An antibody Fv against bacterial RNA-binding protein S4

How does an antibody hold on to a surface where lysines and aspartates lie among aromatic rings and exposed backbone? Charged and polar groups give up water at a cost, while nonpolar patches need a partner of matching shape. That is the problem posed by this site on the bacterial RNA-binding protein S4.

Here is the target: MEIIEFELKDEYIELNKLLKFTGVCDTGGDAKMSIDQGLVKYNNQVETQRRKKVRKGDTIQFQQYQIEIR

And here are the heavy and light variable domains we start from: VH: EVQLVESGGGLVQPGGSLRLSCAASGFPFGFNKMNWVRQAPGKGLEWVGEIKLKVFGYTTHYAESVKGRFTISRDDSKNSLYLQMNSLKTEDTAVYYCARLGSGPGASTSDDQFKAPWGQGTTVTVSS VL: DIVMTQTPLSLSVTPGQPASISCKSSQSVVDDQGFTYLNWVLQKPGQSPQRLIYEVSNRASGVPDRFSGSGSGTDFTLKISRVEAEDVGVYYCMQTLSLTTFGQGTKLEIK

Predicted complex (target, then binder):
Amino acid sequence: MEIIEFELKDEYIELNKLLKFTGVCDTGGDAKMSIDQGLVKYNNQVETQRRKKVRKGDTIQFQQYQIEIR
Amino acid sequence: EVQLVESGGGLVQPGGSLRLSCAASGFPFGFNKMNWVRQAPGKGLEWVGEIKLKVFGYTTHYAESVKGRFTISRDDSKNSLYLQMNSLKTEDTAVYYCARLGSGPGASTSDDQFKAPWGQGTTVTVSS
Amino acid sequence: DIVMTQTPLSLSVTPGQPASISCKSSQSVVDDQGFTYLNWVLQKPGQSPQRLIYEVSNRASGVPDRFSGSGSGTDFTLKISRVEAEDVGVYYCMQTLSLTTFGQGTKLEIK
């Protein structure tokens, strides 16, 4: 599991945008498809809401990556 | 250290075939969309095609100039990208690069992974 | 295909002076989530291409802050505030929204 630390400058970031912004997905379409297919975990639970609000202290898992929000 | 090393270039006659390889190291190859890009002598960069991840069915896309003649494949267990070139034409003469063209993980951080390189290229010459 | 058009195709600059390169796309390179898939690549003489700017305005690691990118929609600009001798090479804009296409390249020379 490769750890990516993401510094959140706003109150939250939407999950689909986070996946594209961090580069774990190449495009917004890939991010949306990955979430829709249940490939993404939000705080250890599968998340299917594309626009899930992600905040400081949350953890996102996709493929080999774990994104820690700080 | 992230590296991409192309091989398999050479001299081939029009109508011939050639298979290029790209060996990747230093990044999680299987989790990255990969590309072939070429540059004819004295010309600009031309995208050849892409291949997506296993989770996206290894879907490929090609530039119109090579569609039907070139096939991109990958072997994630060997961290390798391939370009099968058939029915070669003189206009296919170029240096061929493999590349990761996306932003990559951690675009908002200072991780070296975001310096995903282009390879050094391998030269294909198609002439009688 | 999205056609990327660069102007000028050649630029000769006195060291220390600014330079500006325009890139226009035939279609919007912005997706339905607001991401803009416009990048700049530099190929120095005798070298492989290298990433310079990603997503319009973000400098790749190790790229000096004299390089800046801007623009939106279909119109984009790369600026170098003070050109140095090491900046010579060919600059390409590149879009990755729909397939990948490159501009024709802009050759930067020192005069």

All the structures and effects we discuss come from computation, and none from experiment. Residues are numbered sequentially along each chain, not by an antibody convention, and those called heavy or light belong to the binder. We compare each design with the baseline, meaning the best so far.

We begin in CDR-L1 with light Phe35→Tyr, and this variant is predicted to engage the target less strongly than the baseline does. The phenylalanine lies against target Lys17, Lys20 and Phe21, where lysine's carbon chain and an aromatic ring both offer nonpolar surface. Tyrosine adds only a hydroxyl, which may be awkward to bury, but the variant cannot be placed reliably, so that is a guess.

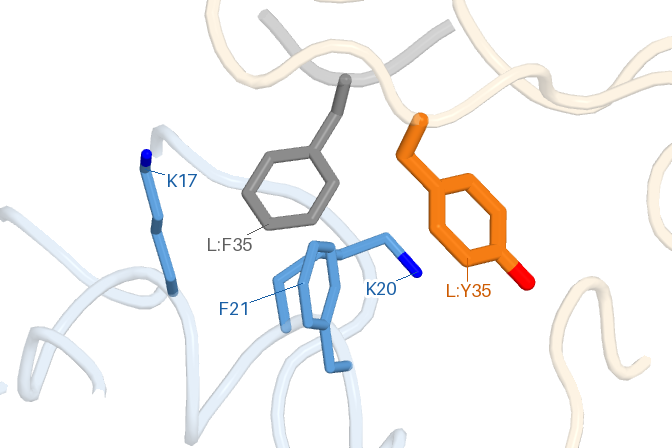
Light Phe35→Tyr, with the old side chain in gray, the new one in orange, and target Lys17, Lys20 and Phe21 in blue. The close-ups each come from a single predicted structure, whose polar contacts are dashed; the text counts only contacts that most of the models share.

Heavy Lys52→Glu, in CDR-H2, is worth a look because it impairs predicted binding. The lysine forms a salt bridge with target Asp30. We have no trustworthy structure for the glutamate variant, but putting an acid opposite another acid plausibly turns attraction into repulsion.

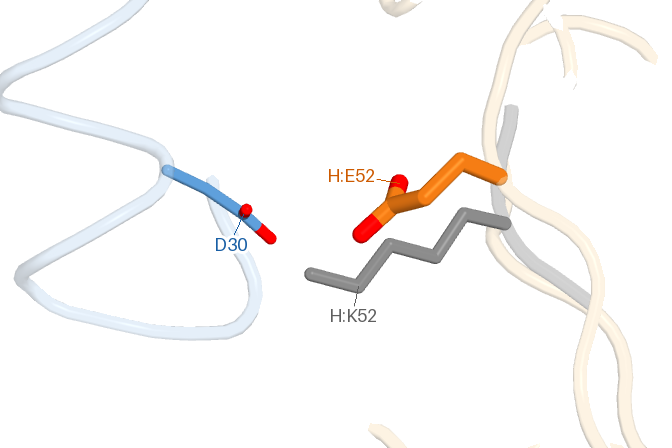
Heavy Lys52→Glu beside target Asp30.

For light Tyr37→Gln, in CDR-L1, the prediction is reduced affinity. Tyrosine does two jobs here, resting against target Lys20 and Thr27 and hydrogen bonding to the backbone of target Gly28. Glutamine can form hydrogen bonds too, but probably lacks the reach and the flat face. How this variant sits on the target is uncertain.

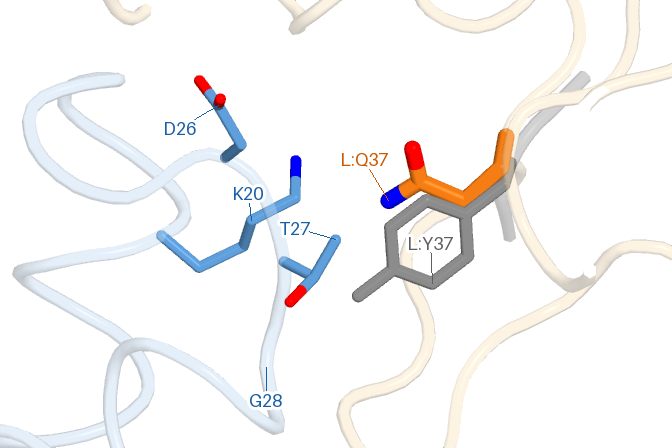
Light Tyr37→Gln with target Lys20, Asp26, Thr27 and Gly28.

Moving to CDR-H3, the heavy Pro105→Tyr variant is expected to bind about as strongly as the baseline. Proline leans on target Tyr65, whereas tyrosine only grazes target Phe21, Thr22 and Gly23. Next door, heavy Gly106 gains a backbone hydrogen bond with target Phe21. Loss and gain may cancel, and we keep the starting design.

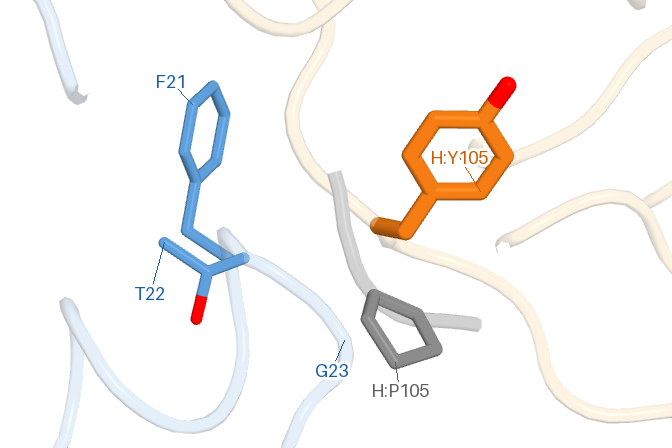
Heavy Pro105→Tyr near target Phe21, Thr22 and Gly23, with the old binder laid onto the new pose.

Light Gln33→Leu, in CDR-L1, deserves attention because it improves predicted binding. Glutamine merely brushes target Asn16, Lys17, Gly28 and Lys32, while leucine settles against Asn16 and Lys17 on a target helix. Even polar residues have carbon surfaces, and a branched nonpolar side chain seems to cover these well. Leucine joins the baseline.

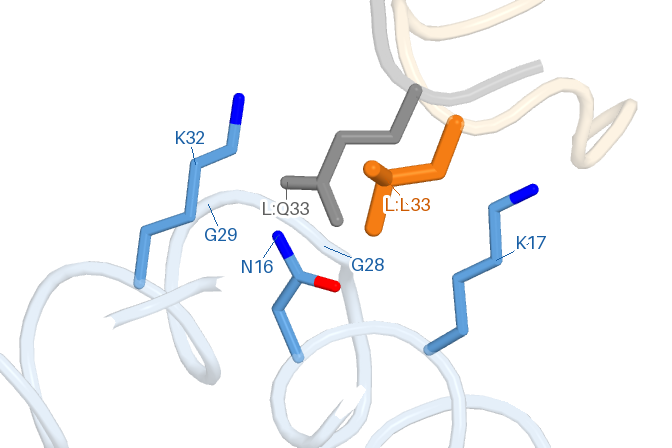
Light Gln33→Leu among target Asn16, Lys17, Gly28, Gly29 and Lys32.

Heavy Thr109→Trp, in CDR-H3, is computed to be neutral for affinity. Threonine has no lasting contact with the target, and the much larger indole only skims target Tyr65. Elsewhere, light Leu33 picks up contact with target Lys32. The added bulk apparently finds little to cover, so threonine stays.

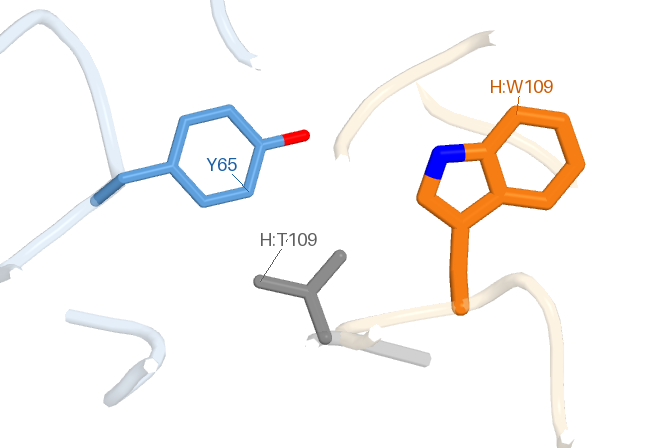
Heavy Thr109→Trp near target Tyr65, with the old binder laid onto the new pose.

With heavy Pro105→Arg, the binder is predicted to engage the target more strongly than the baseline does. In the current baseline, proline sits against target Gly23. Arginine lies against target Phe21, and their backbones form a hydrogen bond. Unlike proline, arginine has a backbone NH and more freedom to turn, which may help. Light Leu33 also gains contact with target Gly28 and Lys32. We carry arginine forward.

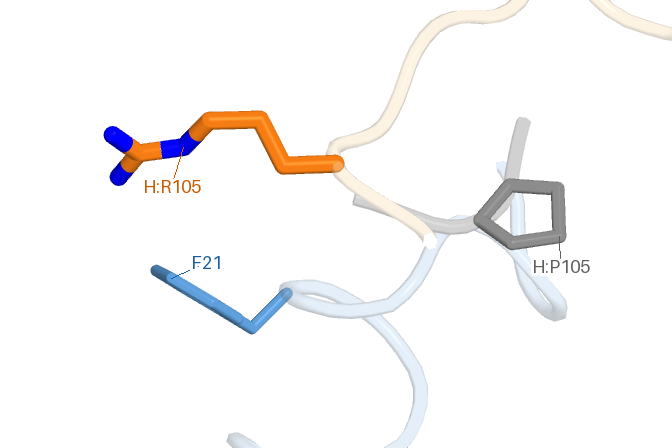
Heavy Pro105→Arg beside target Phe21, with the old binder laid onto the new pose.

Light Tyr37→Phe is instructive because it greatly impairs modelled binding. The ring still meets target Lys20, but the hydrogen bond to target Gly28 and the contact with target Thr27 are gone, and light Leu33 lets go of target Lys32. Since only a hydroxyl is removed, that group probably anchors this part of the loop.

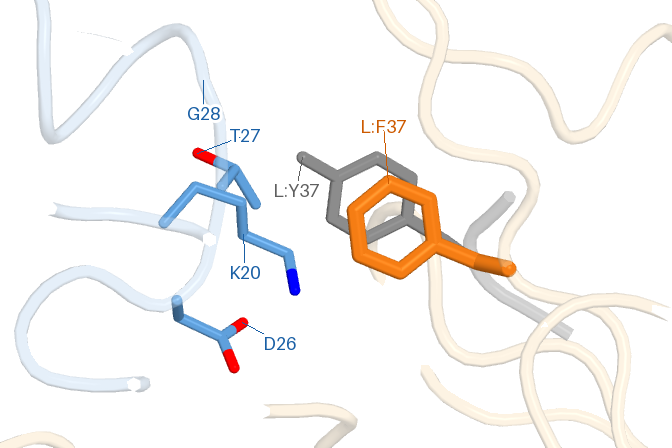
Light Tyr37→Phe with target Lys20, Asp26, Thr27 and Gly28.

For light Phe35→Gln, the prediction is sharply reduced affinity. We exchange the ring that covers target Lys17, Lys20 and Phe21 for a flexible polar amide. No dependable arrangement of the complex emerges, so lost nonpolar packing is a likely cause that we cannot confirm.

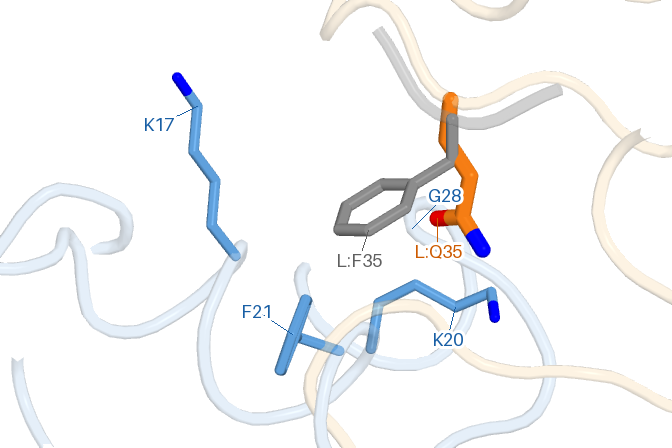
Light Phe35→Gln near target Lys17, Lys20, Phe21 and Gly28, with the variant laid onto the earlier design's pose.

The light Leu33→Val variant is expected to hold the target far less strongly than the baseline does. Leucine now fits against target Asn16, Gly28 and Lys32, while valine, a carbon shorter, hardly reaches Asn16 and Gly28. The binder shifts: light Asp31 gains a hydrogen bond to the backbone of target Gly28, and heavy Pro28 leaves target Gln64. This position seems to need length as well as nonpolar character.

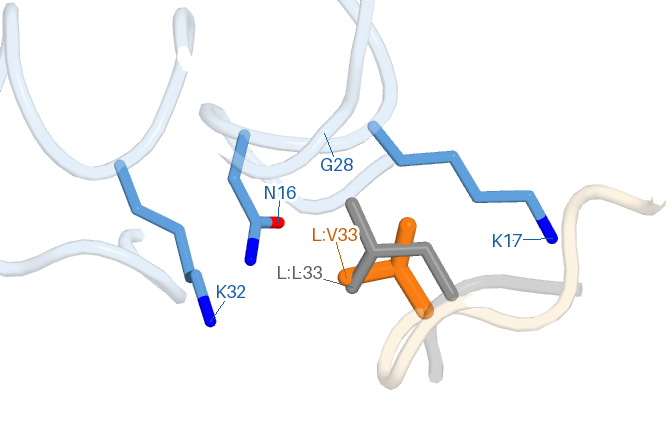
Light Leu33→Val among target Asn16, Lys17, Gly28 and Lys32.

Heavy Arg105→His is worth a look because it leaves predicted binding about where it is. Histidine keeps both the backbone hydrogen bond and the packing with target Phe21, and heavy Ala107 adds a backbone hydrogen bond with target Glu5. Histidine is mostly uncharged at neutral pH, which suggests that arginine's charge is not essential. The baseline retains arginine.

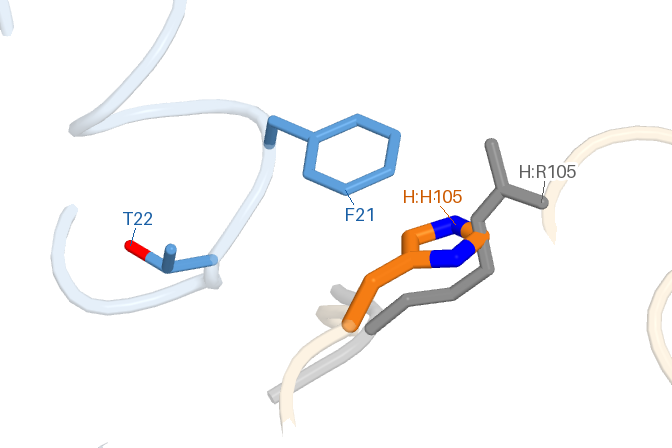
Heavy Arg105→His beside target Phe21 and Thr22.

Heavy Arg105→Ile is computed to reduce affinity. Yet isoleucine makes the same backbone hydrogen bond and packing contact with target Phe21, so the local contacts do not explain the result. At a distance, light Leu33 loses contact with target Gly28, perhaps because branching close to the backbone subtly alters the fit.

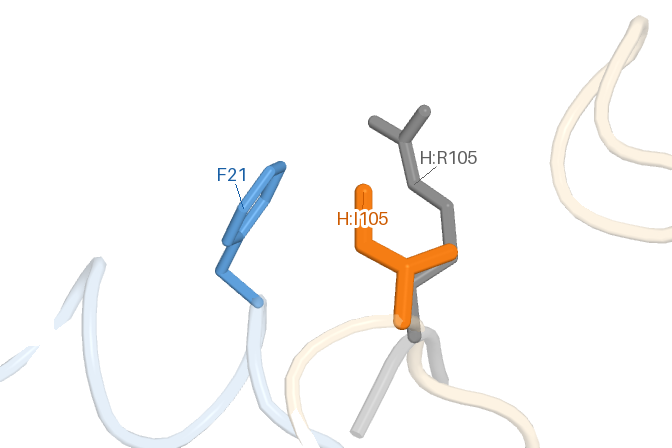
Heavy Arg105→Ile beside target Phe21.

Back in CDR-L1, the light Asp32→Lys variant is predicted to engage the target less strongly than the baseline does. Aspartate forms a salt bridge with target Lys32, whereas the new lysine finds no stable partner, as we might expect of like charges. Light Leu33 also loses target Lys32, and heavy Pro28 loses target Gln64.

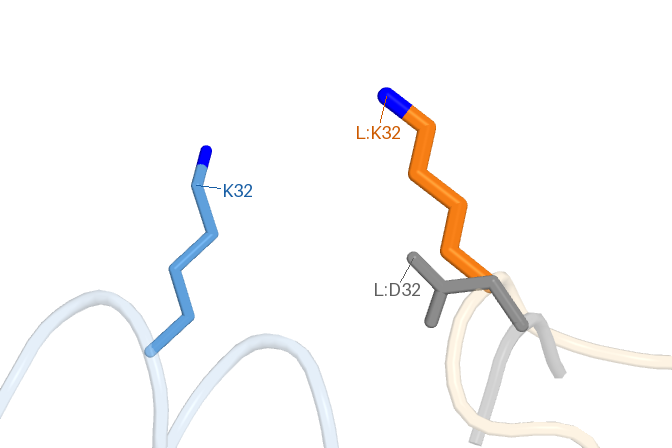
Light Asp32→Lys with target Lys32.

Heavy Arg105→Tyr merits a moment because it impairs predicted binding. Tyrosine still lies against target Phe21, but it lacks the backbone hydrogen bond that arginine makes. That loss may contribute, although isoleucine shows that keeping the bond is not enough. The result agrees with tyrosine's earlier tie with proline.

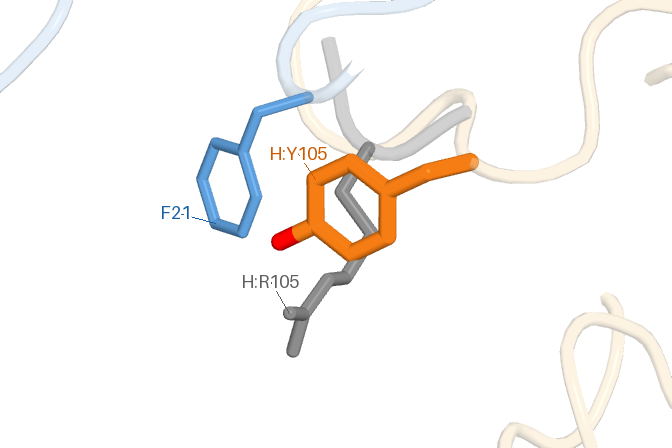
Heavy Arg105→Tyr beside target Phe21.

For heavy Ser108→Leu, in CDR-H3, the prediction is essentially unchanged affinity. Serine hydrogen bonds to target Glu2, while leucine instead rests on target Phe21 and Thr22, and heavy Pro28 parts from target Gln64. This looks like an even trade of one kind of contact for another, and serine stays.

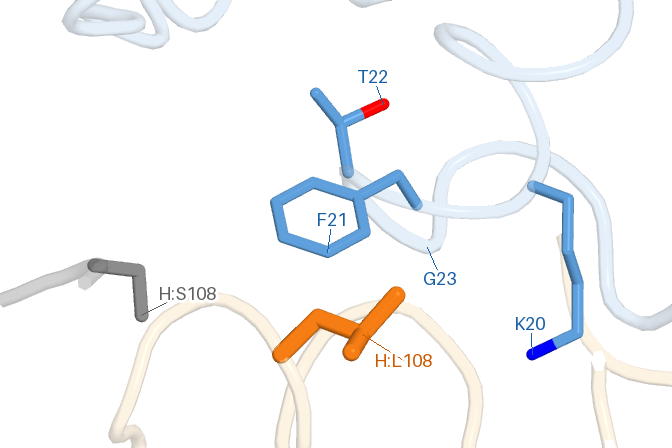
Heavy Ser108→Leu near target Lys20, Phe21, Thr22 and Gly23, with the old binder laid onto the new pose.

The light Phe35→Gly variant is modelled as binding far less strongly than the baseline. Where the ring spans target Lys17, Lys20 and Phe21, glycine manages only a faint touch on Lys20. Removing the side chain probably leaves that patch uncovered and may also loosen the loop.

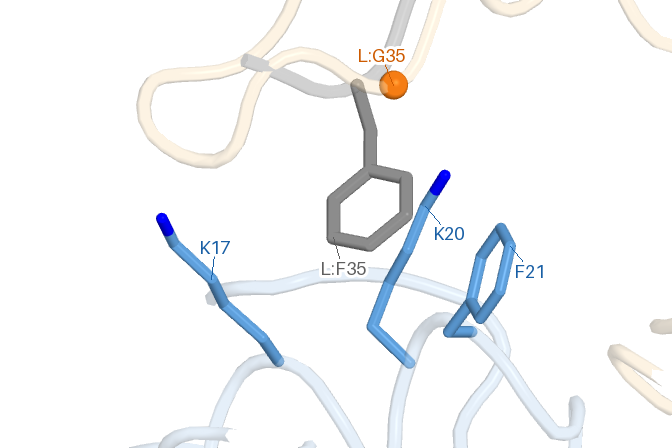
Light Phe35→Gly with target Lys17, Lys20 and Phe21.

Heavy Ala107→Pro, in CDR-H3, is worth a look because it improves predicted binding. Alanine only grazes target Ile4 and Glu5, whereas proline nestles against target Gly23, Val24 and Tyr65. Along the same loop, heavy Ser103 now meets target Asp26 and hydrogen bonds to it through both backbone and side chain, though heavy Pro28 loses target Gln64. Proline's ring may supply nonpolar surface while holding the loop in a suitable shape. We keep this replacement.

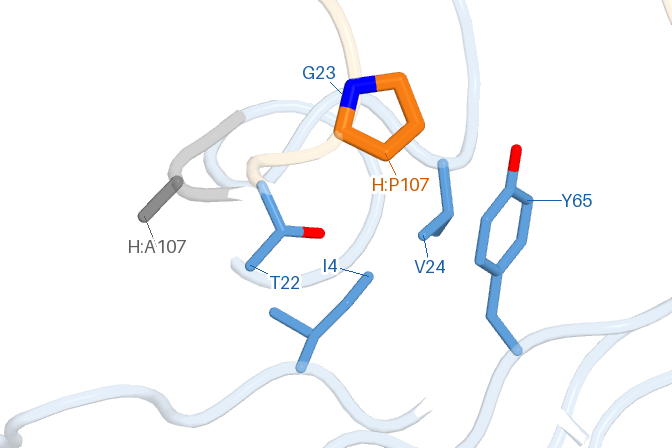
Heavy Ala107→Pro near target Ile4, Thr22, Gly23, Val24 and Tyr65, with the old binder laid onto the new pose.

The best design overall therefore carries light Gln33→Leu, heavy Pro105→Arg and heavy Ala107→Pro, and it is predicted to bind far better than the one we start from.

Here is its sequence: VH: EVQLVESGGGLVQPGGSLRLSCAASGFPFGFNKMNWVRQAPGKGLEWVGEIKLKVFGYTTHYAESVKGRFTISRDDSKNSLYLQMNSLKTEDTAVYYCARLGSGRGPSTSDDQFKAPWGQGTTVTVSS VL: DIVMTQTPLSLSVTPGQPASISCKSSQSVVDDLGFTYLNWVLQKPGQSPQRLIYEVSNRASGVPDRFSGSGSGTDFTLKISRVEAEDVGVYYCMQTLSLTTFGQGTKLEIK

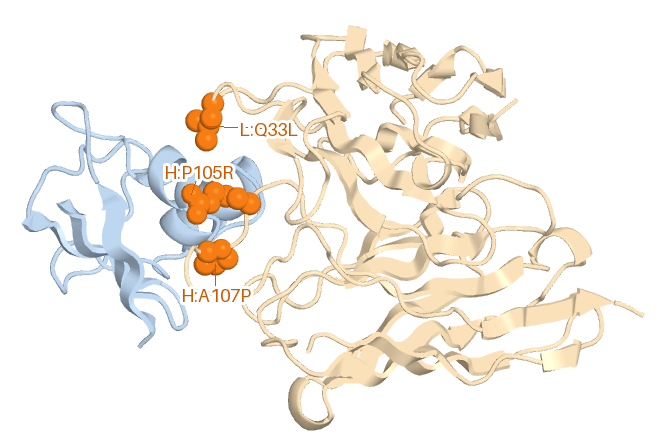
The whole final complex, with the target in pale blue, the binder in pale orange, and the side chains that differ from the start as orange spheres.

So what does this target want from a binder? On the light chain, the predictions favor phenylalanine at 35 over target Lys20 and Phe21, tyrosine at 37 with its hydroxyl reaching the backbone of target Gly28, and a nonpolar side chain of leucine's length at 33 against target Asn16 and Lys17. They also favor opposite charges, pairing light Asp32 with target Lys32 and heavy Lys52 with target Asp30.

In CDR-H3, they favor proline at heavy 107 against target Gly23, Val24 and Tyr65, accompanied by heavy Ser103 bonding to target Asp26. At heavy 105 they prefer arginine or histidine, though the reason remains open, since arginine's contact with target Phe21 is not evident in the final model. That model also pairs light Glu55 with target Lys20, heavy Phe31 with target Gln63 and Gln64, heavy Val55 with target Leu39, and heavy Phe56 with target Asp30 and Met33, but no replacement tests these.

Extra bulk at heavy 108 or 109 brings no predicted gain. The predictions argue against reversing either tested charge pair, placing isoleucine or tyrosine at heavy 105, shortening light Leu33, and altering the aromatic residues at light 35 and 37, even by a single hydroxyl.